# Editing a minibinder against a biotin/lipoyl-containing protein

A lysine set in a methionine-rich loop was the most distinctive residue of the site on this target, a biotin/lipoyl-containing protein from Actinomycetes. The binder was a helical minibinder of 63 residues. All structures and binding outcomes here came from computation, with no experimental measurement behind them.

Target sequence: MARLAIRMPKMSMTMTEGEVSTWMVKVGDEVANGDVVCEVMTDKVDMEVESTVSGTLVEIVVESGTVAVGEPIGWVEGEDDGGGFGDLLTAPAATDAGPVADLPTEPEPAPQPDPQP

Starting binder: GEEVVEIAKEELSPEAYEFFLDVYELYEETGDFNLAKQYFKYNKDFLGEEAEKFEKILELLKN

In the starting model, the binder's second helix lay against target Lys10 and Met13. Its third helix ran along the same loop and reached the strand carrying target Glu48 and Glu50. Each variant was made from, and compared with, the current lead, meaning the best design up to that point. Below, target residues are marked as such, and all others belong to the binder.

## 1. Phe19 to Met, Leu26 to Tyr, Asp32 to Asn, Tyr42 to Asn

Predicted binding was far weaker with these four edits, and the starting design remained the current lead. Tyr42 had rested on target Pro9, Met11 and Met47 while hydrogen bonding to the backbone of target Glu48. Phe19 had touched target Met13, Asp32 had formed a salt bridge with target Arg7, and Leu26 had grazed target Lys10 and Val69.

The variant could not be placed reliably. Small, polar Asn probably covered the hydrophobic patch poorly at position 42, and it removed the charge at 32, but neither effect was isolated.

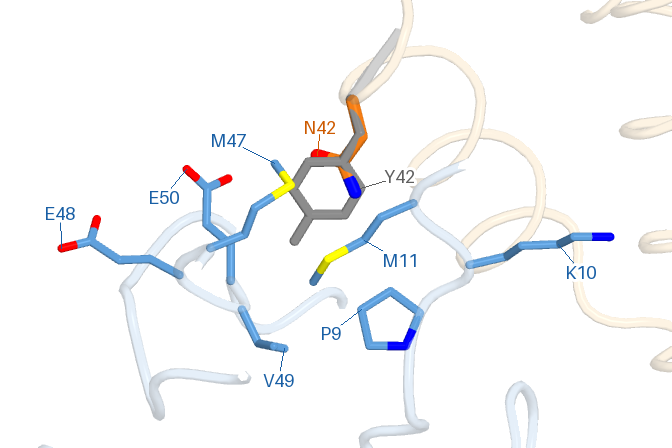
Tyr42 to Asn, laid onto the earlier pose, with the old side chain gray, the new one orange and target residues including Pro9, Met11 and Met47 blue. In every panel, a dashed line is a polar contact in that particular model; only those that persist from model to model count as bonds in the text.

## 2. Leu35 to Phe, Phe46 to Glu

This pair of third-helix edits was predicted to be tolerated, without gain, and was not kept. Leu35 had contacted target Arg7 and Pro9, and the larger Phe ring also reached target Met8 and Gly70. Neither Phe nor Glu at 46 held a steady contact. Elsewhere, Asn34 left target Thr52 and Tyr42 lost its hydrogen bond to target Glu48, which may have offset the wider packing.

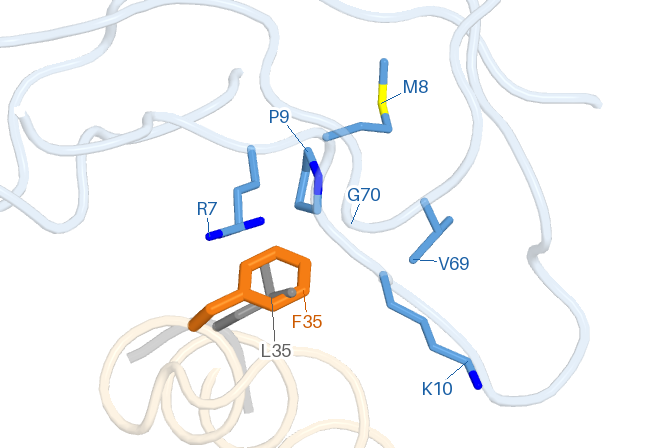
Leu35 to Phe beside target Arg7, Met8, Pro9 and Gly70.

## 3. Ile7 to Glu, Asp32 to Glu, Tyr39 to Asn

Predicted affinity held about level after these edits, so the current lead stayed. Tyr39, on the third helix, had stretched across target Lys10, Met11 and Ser12 to bond with the backbone of target Met13. The shorter Asn instead lay against target Lys10 and hydrogen bonded to its backbone.

Phe19 and Asp22 gained packing with target Lys10, as did Leu26 with target Val69, while Asn43 lost its backbone bond to target Met11. Glu32 kept the salt bridge to target Arg7 and added packing, and position 7 stayed out of contact.

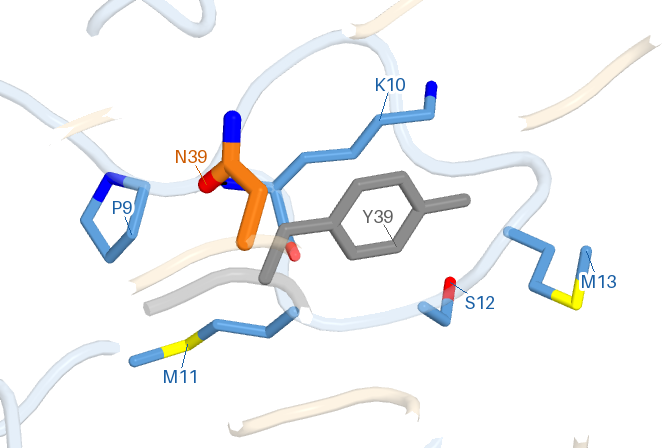
Tyr39 to Asn along the target loop from Pro9 to Met13.

## 4. Asn34 to Ser, Gln38 to Leu

These two edits left predicted binding about the same and were set aside. Ser34 touched target Thr52, as Asn had. Gln38 had hydrogen bonded to the backbone of target Glu50, which a Leu side chain cannot do, and Leu38 leaned on target Thr52 instead. The third helix seemed to have traded a polar contact for a nonpolar one of similar worth.

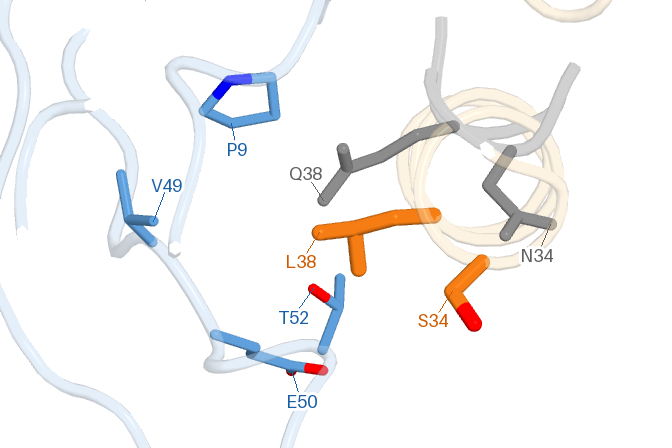
Gln38 to Leu and Asn34 to Ser near target Pro9, Glu50 and Thr52.

## 5. Leu26 to Val, Tyr39 to Arg, Lys62 to Leu

Predicted affinity fell sharply with this trio, which was dropped. No dependable model of the complex emerged. Leu26 had only brushed the target and Lys62 had made no steady contact, leaving position 39 as the likeliest cause. Asn had been tolerated there, so the trouble may have been Arg itself, a long, positive side chain close to target Lys10.

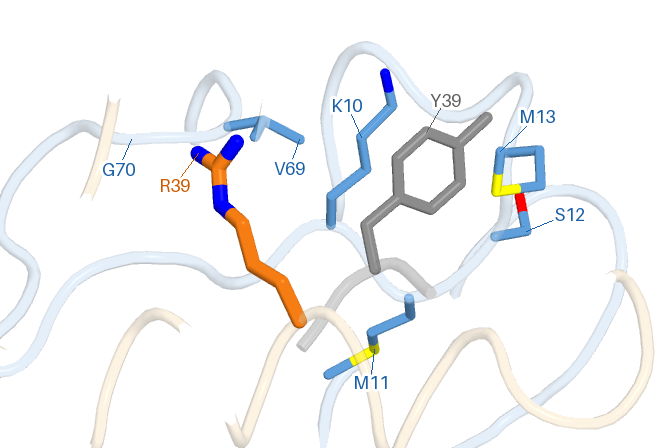
Tyr39 to Arg with target Lys10, Met11, Ser12 and Met13.

## 6. Asp32 to Tyr, Asn34 to Gln, Tyr39 to Ser, Tyr42 to Val

Together these edits were predicted to impair binding, and none was carried forward. They removed the acid paired with target Arg7, altered the neighbour of target Thr52, and took away both Tyr rings covering the target loop. The new contacts were too uncertain to read. Val42 could not have supplied Tyr's reach or hydroxyl group, a plausible cost, though the other edits may have contributed.

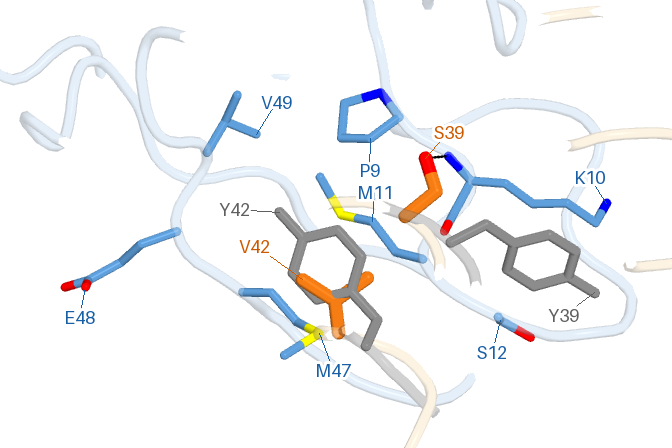
Tyr42 to Val and Tyr39 to Ser near target Pro9, Lys10, Met11 and Met47.

## 7. Glu18 to Arg, Leu26 to Tyr, Leu35 to Phe, Lys41 to Ile

Weaker predicted binding followed these edits, leaving the current lead in place. Glu18 had lain against target Met13, Leu26 had skimmed target Lys10 and Val69, and Lys41 had just reached target Glu50. The variant had no convincing bound position, so contacts could not identify the cause. Phe35 had been tolerated in variant 2, which pointed tentatively to the other edits.

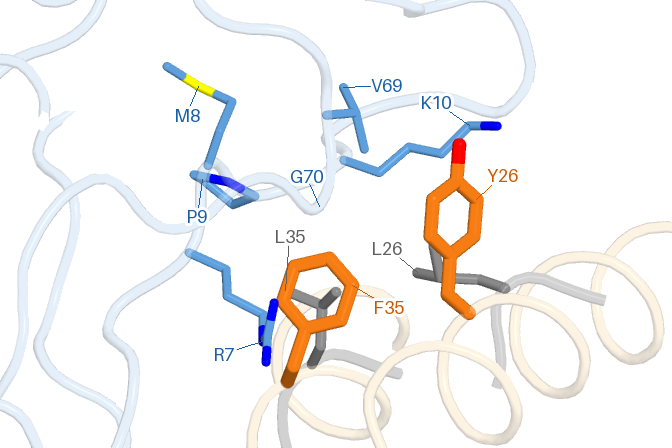
Leu35 to Phe and Leu26 to Tyr with target Arg7, Pro9, Lys10 and Val69.

## 8. Leu35 to Phe, Tyr39 to Asn, Phe46 to Glu

Predicted affinity rose with this combination, which became the current lead. Phe35 again spread over target Arg7, Met8, Pro9 and Gly70, and Glu46 now touched target Met13. Contacts gathered around target Lys10: Phe19, Asp22 and Asn39 packed against it, while Asn39 and Asn43 bonded to its backbone. Asn43 gave up its bond to target Met11, and Asn34 left target Thr52.

Only Tyr39 to Asn separated this variant from variant 2, so that edit made the difference in this setting, perhaps because a compact amide let the loop settle closer. Variant 3 had carried it without gain, suggesting that the benefit depended on the accompanying edits.

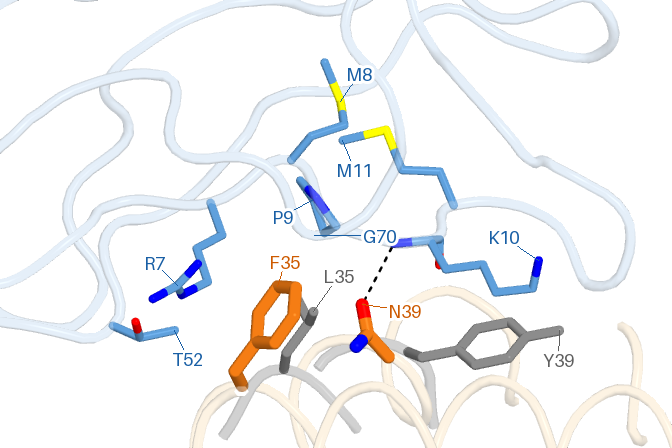
Leu35 to Phe and Tyr39 to Asn beside target Arg7, Pro9, Lys10 and Gly70.

## 9. Tyr24 to Ala, Asp32 to Glu

Little changed in predicted binding with these edits, and they were not adopted. In the current lead, Asp32, in the loop before the third helix, no longer held a steady contact. Glu, one methylene longer, restored the salt bridge to target Arg7 and lay against it. Asn43, however, lost a hydrogen bond to the backbone of target Ser12, possibly cancelling the benefit. Position 24 stayed off the interface.

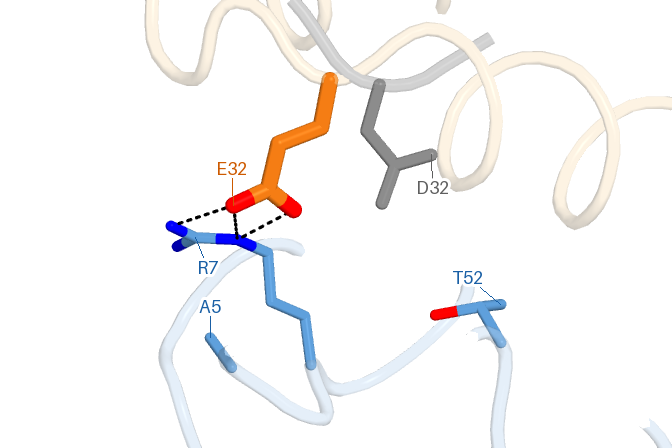
Asp32 to Glu with target Ala5, Arg7 and Thr52.

## 10. Tyr24 to Ala, Asp32 to Glu, Gln38 to Leu, Lys62 to Pro

This set was predicted to be advantageous, and all four edits entered the current lead. Glu32 again paired with target Arg7. Gln38 had touched target Pro9 and Thr52 and bonded to the backbone of target Glu50, whereas Leu kept only the contact with target Thr52. Positions 24 and 62 had no steady partner.

The advance over variant 9 lay in Leu38, Pro62 or both. Leu may have been easier to bury than a polar amide, but the contacts alone did not explain the gain.

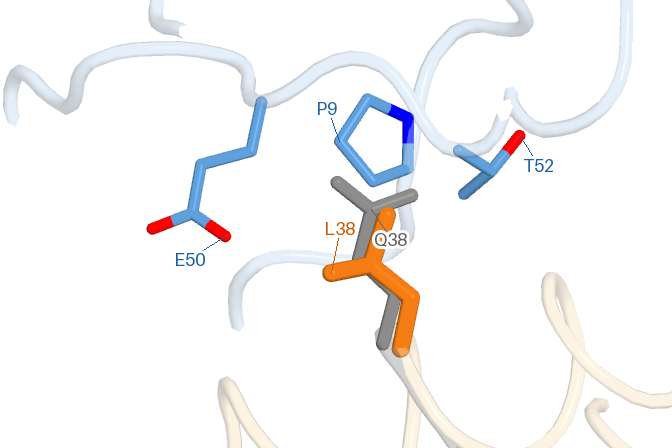
Gln38 to Leu near target Pro9, Glu50 and Thr52.

## 11. Glu6 to Arg, Pro14 to Glu, Glu25 to Asp

The three edits were predicted to be neutral, and the current lead was retained. Position 6 sat on the first helix, and positions 14 and 25 on the second. None engaged the target steadily before or after, consistent with the unchanged outcome.

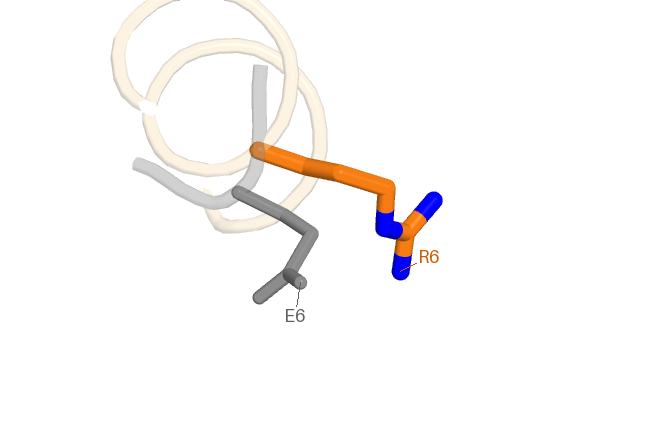
Glu6 to Arg, with no target residue close enough to draw.

## 12. Ala16 to Arg, Glu32 to Arg, Glu46 to Leu

These edits were predicted to be highly damaging and were discarded. Glu32 had formed the salt bridge with target Arg7, Glu46 had rested on target Met13, and Ala16 had lightly touched that same methionine. The variant's placement was unresolved. Arg32 would have set like charges face to face, a likely penalty, although the other two edits could not be cleared.

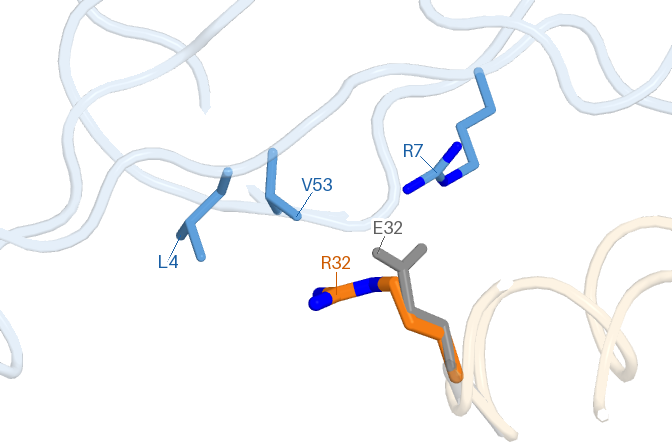
Glu32 to Arg, laid onto the earlier pose, with target Leu4, Arg7 and Val53.

## 13. Asn63 to Gln

Asn63 to Gln left predicted affinity essentially unchanged and was not kept. It lengthened the amide side chain of the binder's C-terminal residue, which made no lasting target contact in either form.

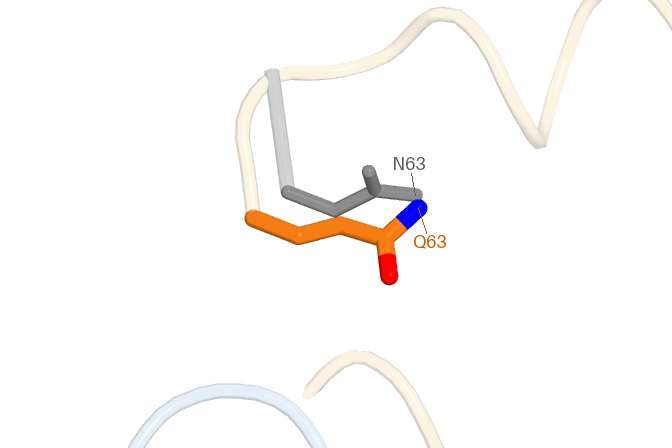
Asn63 to Gln, with no target residue within drawing range.

## 14. Gly1 to Ser, Glu25 to Asp

Predicted binding was stronger with this pair, and the variant became the current lead. Neither the N-terminal residue nor position 25 contacted the target steadily, before or after, so the interface offered no explanation. Asp25 had appeared in the neutral variant 11, but among different edits, so Ser1 could not be given sole credit.

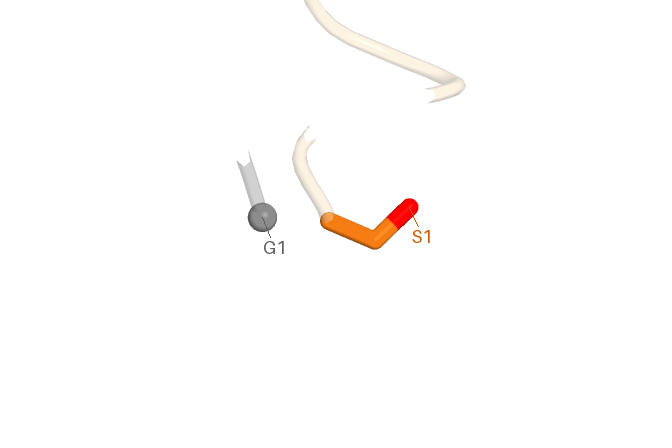
Gly1 to Ser, with no target residue near enough to show.

## 15. Glu2 to Tyr

Glu2 to Tyr was predicted to improve binding and joined the current lead. It replaced an acid with an aromatic ring at the start of the first helix. The gain belonged to this lone edit, yet neither side chain held a target contact, and the reason remained unclear.

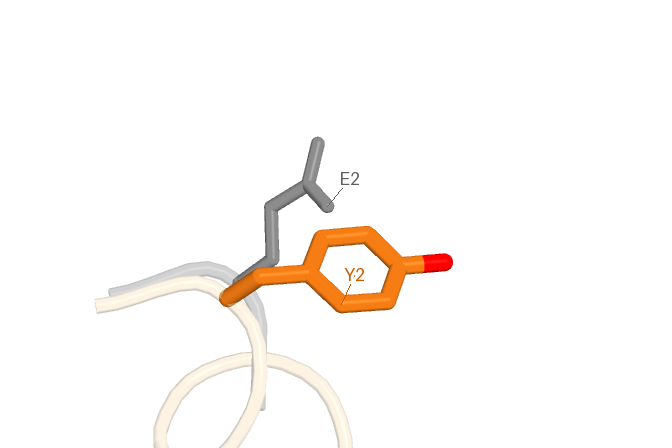
Glu2 to Tyr, with no target residue close enough to appear.

## 16. Asn34 to Trp, Phe35 to Asp, Leu38 to Arg

With these third-helix edits, predicted affinity fell steeply, and the current lead stood. Asn34 and Leu38 had both met target Thr52, while Phe35 had covered target Arg7, Met8, Pro9 and Gly70. No trustworthy bound arrangement was found. Two nonpolar contacts had become charged groups, which are costly to bury, and bulky Trp34 may have added crowding, but their shares could not be separated.

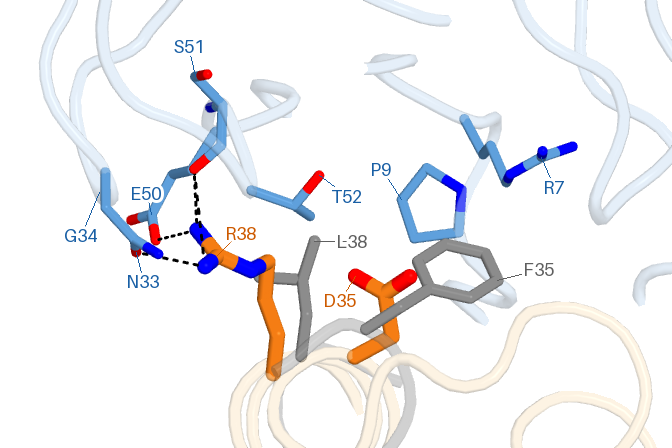
Leu38 to Arg and Phe35 to Asp near target Arg7, Pro9, Glu50 and Thr52.

## The final design

Variant 15 was the best overall, with far stronger predicted binding than the start and a confidently modelled interface.

Final binder: SYEVVEIAKEELSPEAYEFFLDVADLYEETGEFNFAKLNFKYNKDELGEEAEKFEKILELLPN

It carried Asp32 to Glu, Leu35 to Phe, Gln38 to Leu, Tyr39 to Asn and Phe46 to Glu at the interface. Away from it were Gly1 to Ser, Glu2 to Tyr, Tyr24 to Ala, Glu25 to Asp and Lys62 to Pro.

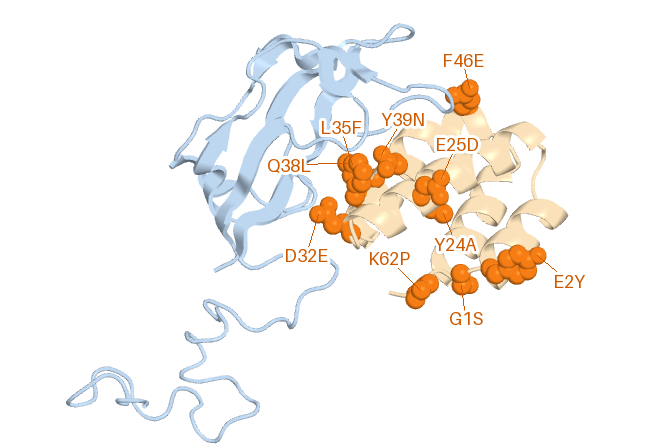
The whole final complex, with the target pale blue, the binder pale orange and side chains that differ from the start as orange spheres.

## What this target wanted from a binder

The predictions favored a third helix that combined aromatic packing with hydrogen bonds to the target's backbone. Phe35 covered target Arg7 through Pro9, and Tyr42 covered target Pro9, Met11 and Met47 while bonding to target Glu48 and Glu50. Small amides at 39 and 43 suited the loop backbone at target Lys10. Phe19, Glu46 and Leu47 gathered around target Met13, and Asn34 and Leu38 met target Thr52.

The favored design also matched charges, with Asp22 opposite target Lys10, Glu32 opposite target Arg7 and Lys41 opposite target Glu50. The predictions argued against Arg at 32 or 39, small side chains at 42, and charged residues at 35 and 38, although each of these warnings came from variants with several edits.